# Mutating an antibody Fv against an archaeal Nmd3 domain protein

Target sequence: MQKQHNAEYFEAIIQIRPLNKEVIEYVFDLIKKRRDVFVSKTNFEKYGCDIYISDQRYAKSIGKRLKARFKGGILKKSMKLHSYSRIKSKKIYRVTICFRYENENQKDL

Starting Fv: VH: EVQLQESGPSLVKPSQTLSLTCSVTGVSDDDIDWNWIRKFPGNKFEYMGYILFDGGTYYNPSLKSRISFTRDTSKNQFYLKLNSVTTEDTATYYCAIDNDEIWGAGTTVTVSS VL: DVVMTQSPVSLPVSLGDQASISCRSSQSLLYYGIITYLHWFLQKPGQSPKLLIYKNSNRASGVPDRFSGSGSGTDFTFKISRVEAEDLGVYFCFQTQHYPETFGGGTKLEIK

Backbone model:
Amino acid sequence: MQKQHNAEYFEAIIQIRPLNKEVIEYVFDLIKKRRDVFVSKTNFEKYGCDIYISDQRYAKSIGKRLKARFKGGILKKSMKLHSYSRIKSKKIYRVTICFRYENENQKDL
Amino acid sequence: EVQLQESGPSLVKPSQTLSLTCSVTGVSDDDIDWNWIRKFPGNKFEYMGYILFDGGTYYNPSLKSRISFTRDTSKNQFYLKLNSVTTEDTATYYCAIDNDEIWGAGTTVTVSS
Amino acid sequence: DVVMTQSPVSLPVSLGDQASISCRSSQSLLYYGIITYLHWFLQKPGQSPKLLIYKNSNRASGVPDRFSGSGSGTDFTFKISRVEAEDLGVYFCFQTQHYPETFGGGTKLEIK
């Protein structure tokens, strides 16, 4: 029996700090290639970008790949217990992957 | 420098299985996304599919159950099998690694009796 | 499948001329309002394909600034500001927004 999720469903948030076009596009490239994972929303702010995705295991894999691709970046993971899923009737965890990458050679004009 | 090389037979008979190998050298990372693309006579390209660094495997629906990919990460090799070939599978077969910036030289496969 | 329509099929030019190639997709190539997954590559006779422009307007590493890409949604244009002999070959647009990924039919750039 296949699981069905509405478009607002998410299991993880990938946070990019500060805003960095190259890092953000790389994250979207990775999400796009995984056909069973979707973006439920994005927030763009002066301090950074938050990308909400439907699969926390893949979010952790994206974090690993960010560390490998963008040397010198700092990856922090947190996990927070969310009370219940109305669909599954059980405890749901939300994962936040925060990647901080300041590259003075990356200059947007 | 990163280099890709396709290898395999240049001639395959109809109904047989085409097997190709892609080898990469010069890669410093062990997380590689692998792609197969083919070019038919007449400059028509077809994206055949890819396997992601985490093992997620995706095939062009036009190739359905005829195609399979495997890899050997210890050898940095990526493999294509295409079953039940016909003359319409005659093409130049290319591998490419992730971000599609680096393509192999291609290997031409003719399917003929 | 998303249909990619390139024009012209053949583009004869003199060296030093500007060249312009059109690519139209049957569906929008814009991903989530942010990224346009339309790319351009060149294949010279007897050579591997070479990526020139990725994500609509970004030049790949080592690609001269006489090459440019522009467009949005479903209509895209590739330009060479001054054609050189090394630019001859077949140019392809290529979309990765929709599965399966699909290619244009190619535009052969050749000397008049």
């Amino acid at each position: 029996m296949q699981k069905q999720h509405n478009a607002e469903y998410f299991e993880a948030i990938i946070q990019i700090r500060p805003l960095n076009k190259e890092v953000i596009e790389y994250v979207f490239d990775l999400i796009k290639k995984r056909r069973d994972v979707f973006v439920s929303k994005t927030n763009f702010e002066k301090y950074g970008c938050d990308i909400y995705i439907s699969d926390q295991r893949y979010a952790k894999s994206i974090g690993k790949r960010l560390k490998a691709r963008f040397k010198g970046g700092i990856l922090k993971k947190s996990m927070k217990l969310h009370s219940y899923s109305r669909i599954k009737s059980k405890k749901i965890y939300r994962v936040t992957i925060c990647f901080r990458y300041e590259n003075e050679n990356q200059k947007d004009l | 420098e990163v280099q890709l090389q396709e290898s395999g037979p240049s001639l395959v008979k109809p109904s047989q299985t085409l097997s190709l190998t892609c080898s990469v050298t010069g890669v410093s990372d062990d997380d590689i996304d692998w792609n197969w693309i083919r070019k038919f006579p007449g400059n028509k390209f077809e994206y055949m599919g890819y396997i992601l660094f985490d093992g997620g495997t995706y095939y062009n629906p036009s190739l359905k159950s005829r195609i399979s990919f495997t890899r050997d990460t210890s050898k940095n090799q990526f493999y294509l099998k295409l079953n039940s070939v016909t003359t319409e599978d005659t093409a130049t077969y290319y591998c490419a690694i992730d971000n599609d910036e680096i393509w192999g030289a291609g290997t031409t496969v003719t399917v003929s009796s | 499948d998303v249909v990619m329509t390139q024009s012209p099929v053949s583009l004869p030019v003199s060296l030093g001329d500007q060249a312009s190639i059109s690519c139209r997709s049957s569906q929008s190539l814009l991903y989530y309002g942010i990224i346009t997954y339309l790319h351009w590559f060149l294949q010279k006779p007897g050579q591997s394909p070479k990526l020139l422009i990725y994500k609509n307007s970004n030049r790949a590493s080592g690609v001269p600034d006489r090459f440019s890409g522009s467009g949005s949604g479903t209509d895209f244009t590739f330009k060479i500001s001054r054609v050189e002999a090394e630019d001859l070959g077949v140019y392809f647009c290529f979309q990765t927004q929709h599965y399966p990924e699909t290619f244009g039919g190619g535009t052969k750039l050749e000397i008049k």

The target is an Nmd3 N-terminal domain-containing protein from a Candidatus Woesearchaeota archaeon. The site centers on a helix carrying E25, F28, D29, K32 and K33, followed by a loop with R34 and R35. The light chain covers target F28 and the neighboring acids, while the heavy chain meets the basic stretch and reaches target R65 on another helix.

Residues are numbered sequentially along each chain, and each mutant is made from the best design so far, the template. All structures and effects on binding are computed rather than measured.

## 1. Heavy-chain Y50N + light-chain I35K

This mutant is predicted to be a far weaker binder than the template. Heavy-chain Y50 lies against target K33 and hydrogen-bonds to its backbone, while light-chain I35 rests on target E25 and F28. The mutant has no reliable pose, but asparagine may be too short, and lysine may cover the ring poorly.

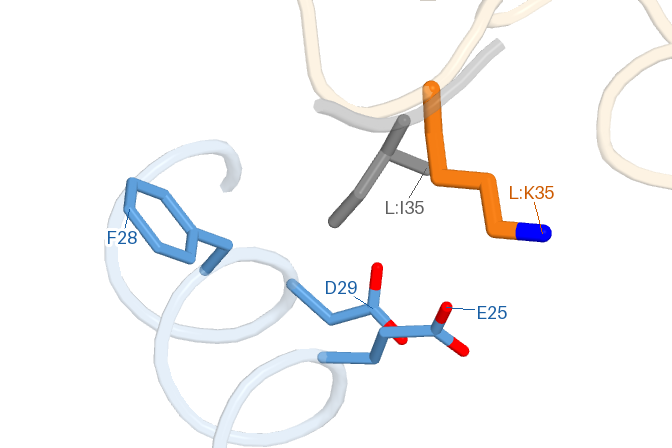
Light-chain I35K near target E25, F28 and D29, with the old side chain gray, the new one orange and the target blue. The close-ups each come from a single predicted structure, whose polar contacts are dashed; the text follows the consensus of the predictions, so the two can differ.

## 2. Heavy-chain F53E + light-chain I34M

When these mutations enter the template, predicted binding holds steady, and neither is kept. Heavy-chain E53 gives up the ring's contact with target Y58 but hydrogen-bonds to S61 and still touches R65. Light-chain M34 covers target F28 and F44 as isoleucine does. Both positions appear to tolerate some change.

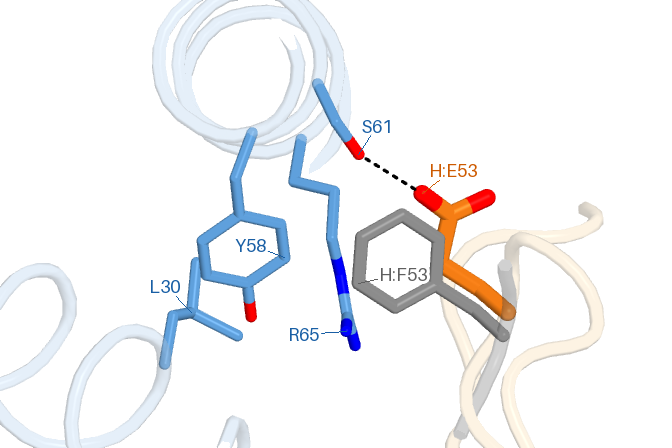
Heavy-chain F53E beside target Y58, S61 and R65.

## 3. Heavy-chain D54N + light-chain I35L

In this mutant, modelled recognition of the target is far poorer than in the template. The amide cannot reproduce the salt bridge from heavy-chain D54 to target R34, and leucine moves the branch point of the side chain facing target E25 and F28. Either conservative change could matter, and there is no dependable pose to separate them.

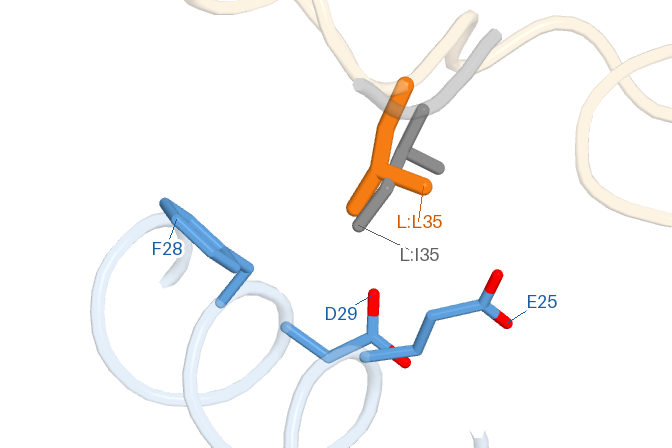
Light-chain I35L beside target E25, F28 and D29.

## 4. Light-chain I34V + Y37I

With the template as the baseline, this pair sharply lowers predicted affinity. Light-chain Y37 hydrogen-bonds to target D29 and leans on K32, and an isoleucine side chain cannot make that bond. Valine also offers less surface to target F28 and F44. The mutant's placement is uncertain, so both explanations are inferences.

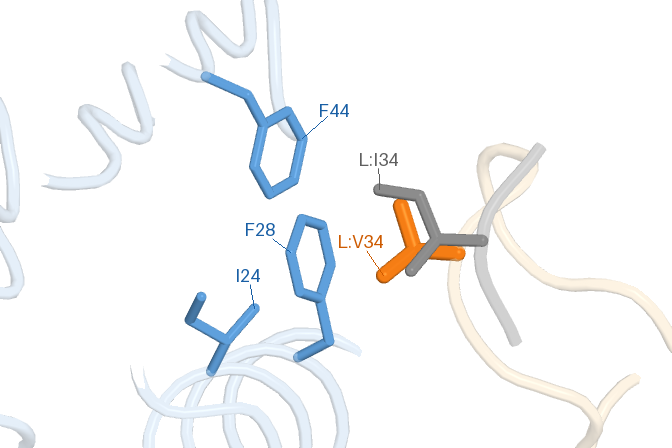
Light-chain I34V facing target I24, F28 and F44.

## 5. Heavy-chain G56V + light-chain I34F

These mutations seem to enhance predicted affinity, and the mutant becomes the template. Heavy-chain V56 reaches target R34, where glycine makes no lasting contact. Light-chain F34 keeps target F28 and F44 as partners, now with an aromatic ring. Elsewhere, heavy-chain D31 gains a salt bridge to target K64, and heavy-chain Y58 loses its hydrogen bond to target D36. Fuller packing at either mutated position could explain the gain.

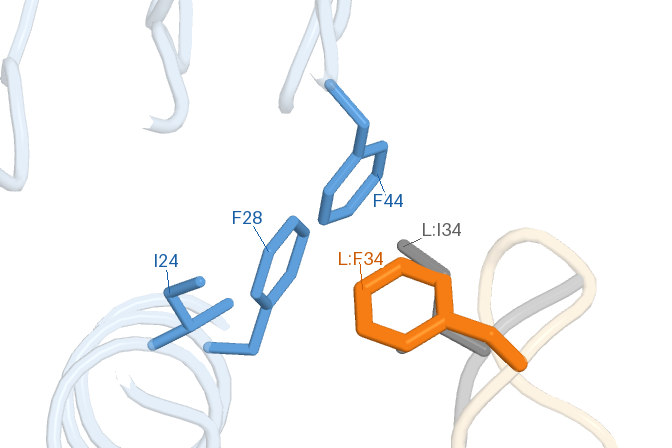
Light-chain I34F facing target I24, F28 and F44.

## 6. Heavy-chain N99D + light-chain Y32Q

This mutant is predicted to bind more strongly than the template and replaces it. Heavy-chain N99 only grazes target Y26, whereas aspartate forms a salt bridge with target K33, despite sitting near the like charge of target D29. Light-chain Q32 stays against target F28 and V39 but loses tyrosine's hydrogen bond to the V39 backbone. The new charge pair is a plausible cause, though it is not tested alone.

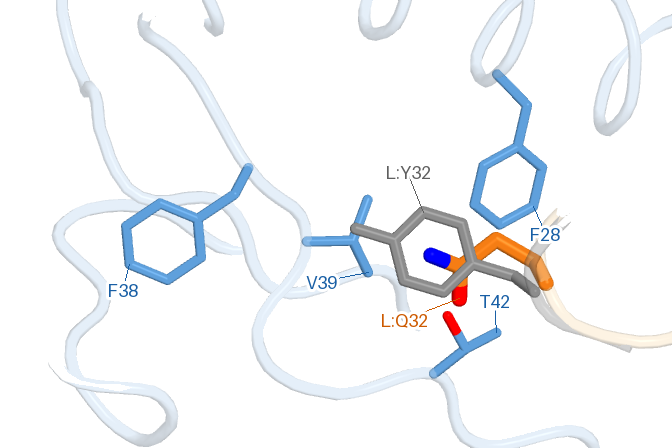
Light-chain Y32Q near target F28, V39 and T42.

## 7. Heavy-chain D31P + D33E

When this pair is introduced, computed binding stays about level, and the template stands. Proline removes the salt bridge to target K64, and heavy-chain E33 pairs with target K33 but no longer with R65. New contacts from neighbors, including heavy-chain I32 against target Y26, may compensate, or the lost bridges may contribute little.

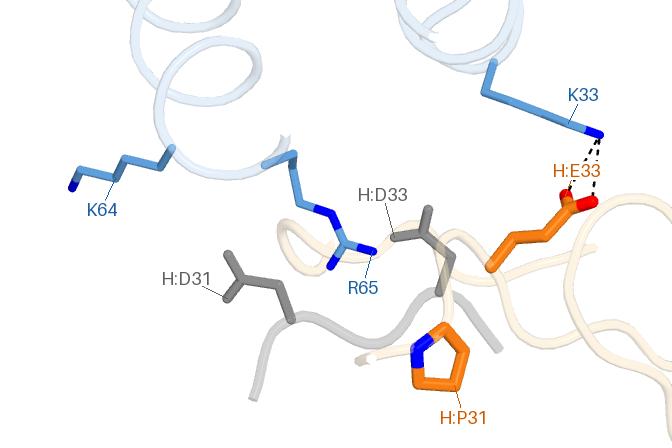
Heavy-chain D31P + D33E with target K33, K64 and R65.

## 8. Heavy-chain D29S + L52D + V56Q + light-chain Y31L

Predicted recognition is much poorer here than in the template. Heavy-chain L52 lies along target K33 and R34, while aspartate hardly reaches R34, and heavy-chain D54 loses its salt bridge to that arginine. Heavy-chain Q56 and light-chain L31 retain the old partners, and heavy-chain D29 has little contact to lose. Suspicion therefore falls on L52D: the long stems of lysine and arginine may need nonpolar cover more than another acid.

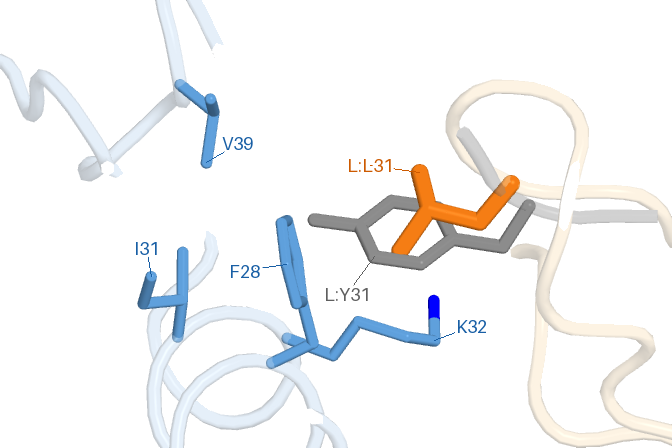
Light-chain Y31L among target F28, I31, K32 and V39.

## 9. Heavy-chain D99N + light-chain Y37F

Relative to the template, these mutations lower computed affinity. Light-chain F37 still touches target K32 but lacks the hydroxyl that bonds to target D29. Heavy-chain N99 picks up a hydrogen bond to that same acid while giving up the salt bridge to target K33. The exchange apparently falls short, and the light chain also loses some packing along the helix.

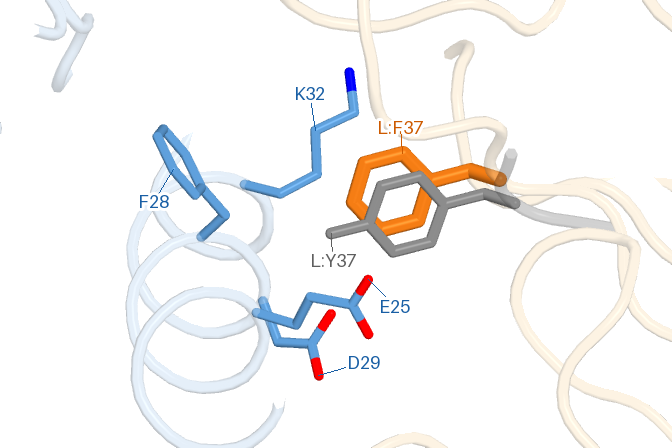
Light-chain Y37F beside target D29 and K32.

## 10. Heavy-chain Y50F + light-chain Y37F

This pair seems to diminish predicted affinity greatly. The light-chain bond to target D29 disappears again, and heavy-chain F50 loses the hydrogen bonds to target R35 and the K33 backbone, scarcely brushing K33. The drop exceeds that of the previous mutant, which shares Y37F, suggesting that the heavy-chain Y50 hydroxyl helps seat its ring.

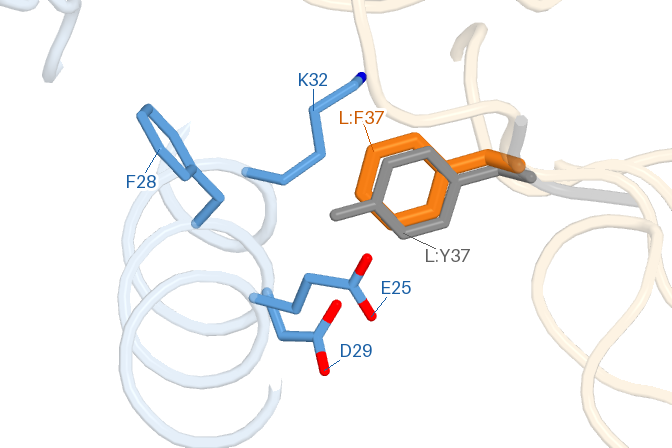
Light-chain Y37F with target E25, F28, D29 and K32.

## 11. Heavy-chain D99N + light-chain F34I

This double reversion is expected to be a weaker binder than the template. Heavy-chain N99 holds target K33 with a hydrogen bond in place of the salt bridge. Light-chain I34 keeps target F28 and F44 but misses I24, which the ring reaches. This fits a benefit from the charge, the ring or both.

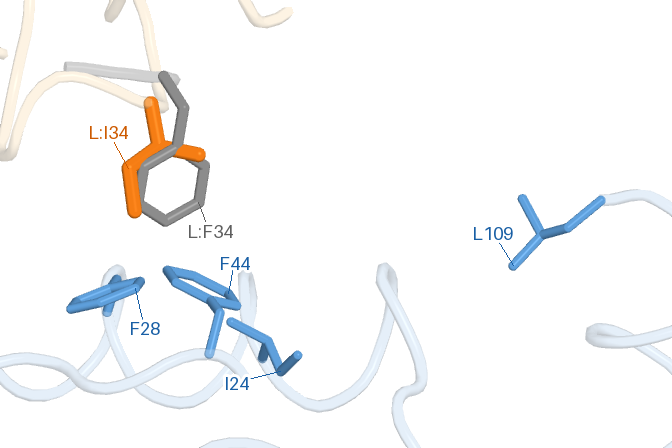
Light-chain F34I facing target I24, F28 and F44.

## 12. Heavy-chain Y58D + light-chain Q32V

When these mutations are introduced, modelled binding declines. Heavy-chain D58 gains a salt bridge to target R35 but forfeits tyrosine's packing across R34 and R35 and its bond to the R35 backbone. Light-chain V32 loses touch with target V39. As in mutant 8, an acid may be a poor trade for broad contact with the basic loop, although the other mutation could contribute.

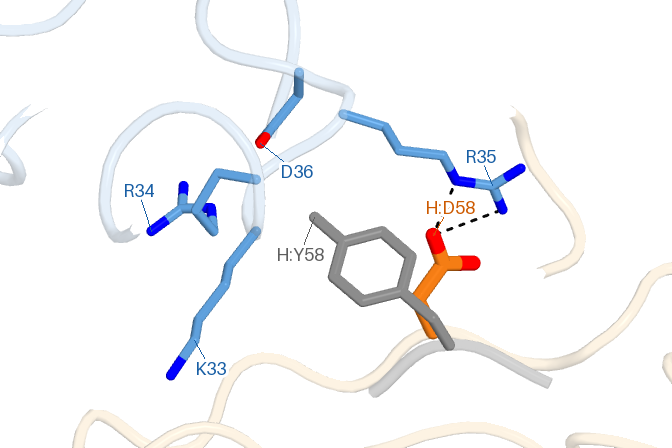
Heavy-chain Y58D beside target R34, R35 and D36.

## 13. Heavy-chain Y58E + light-chain F34L + Y37G + N58I

In this mutant, computed recognition falls far below the template's, and no trustworthy pose emerges. Rings that contact the target's basic loop, its F28 patch and K32 all vanish, along with a hydrogen bond to target D29. These losses probably matter more than replacing light-chain N58, which only skims target K21.

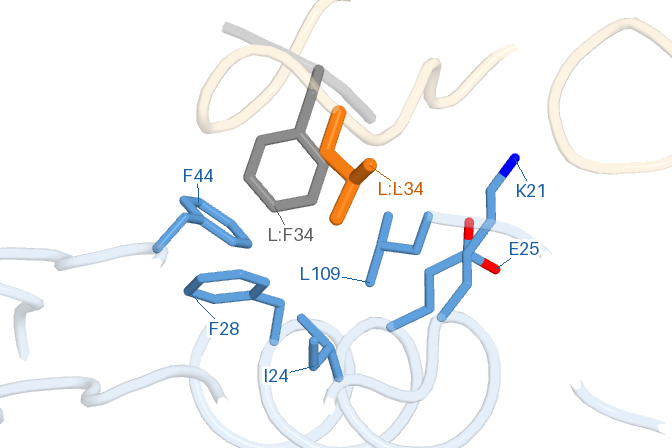
Light-chain F34L near target I24, F28 and F44.

## 14. Heavy-chain D98G + light-chain I35V + Q97L + Y99F

Against the template, this set raises predicted affinity and is carried forward. Heavy-chain D98 has no stable target contact, whereas the glycine backbone hydrogen-bonds to target K33. Light-chain L97 exchanges glutamine's bonds to target K32 for a bond from its own backbone to target R35. Light-chain V35 and F99 keep the old partners, while light-chain F34 spreads onto target K21 and E25. Smaller side chains may let the loops settle closer, but no single mutation can take the credit.

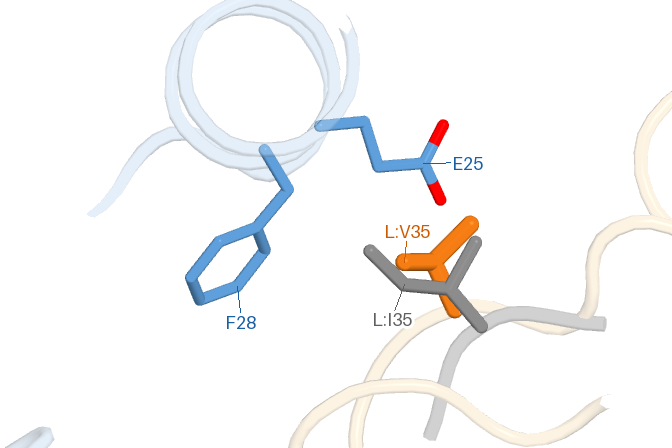
Light-chain I35V beside target E25 and F28.

## 15. Heavy-chain D31A + F53W

These mutations seem to leave predicted affinity intact, and the template is retained. Heavy-chain position 31 only brushes target R65 with either side chain. Heavy-chain W53 stays on R65 but leaves target Y58, and heavy-chain D33 loses its salt bridge to R65. This edge of the site again looks forgiving.

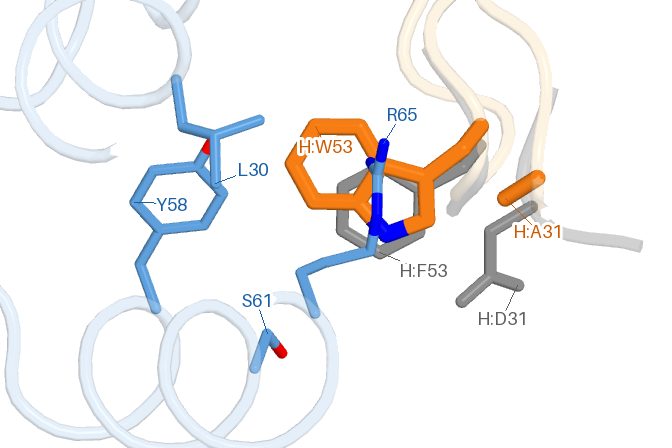
Heavy-chain D31A + F53W near target Y58, S61 and R65.

## The final design and what the predictions favor

The best design is mutant 14, predicted to bind far better than the starting Fv, with a confidently modelled interface. It carries heavy-chain G56V + D98G + N99D and light-chain Y32Q + I34F + I35V + Q97L + Y99F.

Final Fv: VH: EVQLQESGPSLVKPSQTLSLTCSVTGVSDDDIDWNWIRKFPGNKFEYMGYILFDGVTYYNPSLKSRISFTRDTSKNQFYLKLNSVTTEDTATYYCAIGDDEIWGAGTTVTVSS VL: DVVMTQSPVSLPVSLGDQASISCRSSQSLLYQGFVTYLHWFLQKPGQSPKLLIYKNSNRASGVPDRFSGSGSGTDFTFKISRVEAEDLGVYFCFQTLHFPETFGGGTKLEIK

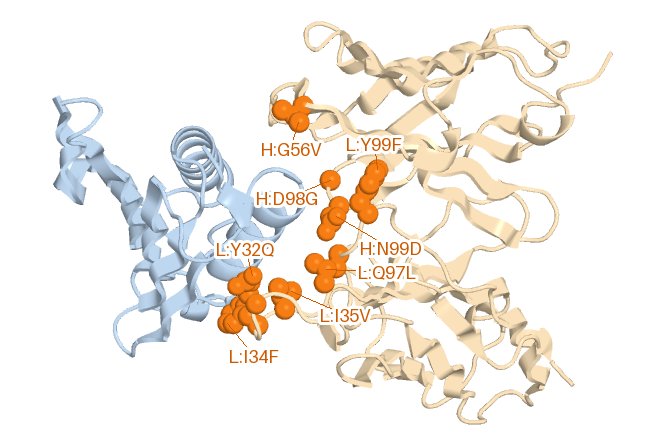
The final complex, with the target pale blue, the binder pale orange and side chains that differ from the start as orange spheres.

Because the mutations come in groups, preferences at single positions are inferred. Around target F28, the predictions favor nonpolar cover, with phenylalanine at light-chain 34 and valine or isoleucine at 35. The adjacent target acids call for polar partners: the light-chain Y37 hydroxyl bonds to D29, and light-chain K55, never varied, pairs with E25 and D29.

Along target K33, R34 and R35, they favor tyrosines at heavy-chain 50 and 58 for packing and hydrogen bonding, aliphatic side chains at 52 and 56, aspartate at 54 and glycine at 98. Heavy-chain D99 also accompanies better predictions, although its salt bridge is absent from the final model.

Heavy-chain 31, 33 and 53, toward target R65, leave room for variation. The changes to avoid are stripping the hydroxyl from heavy-chain Y50 or light-chain Y37, neutralizing heavy-chain D54, and replacing the side chains that cover the basic loop with acids, however complementary the charge looks.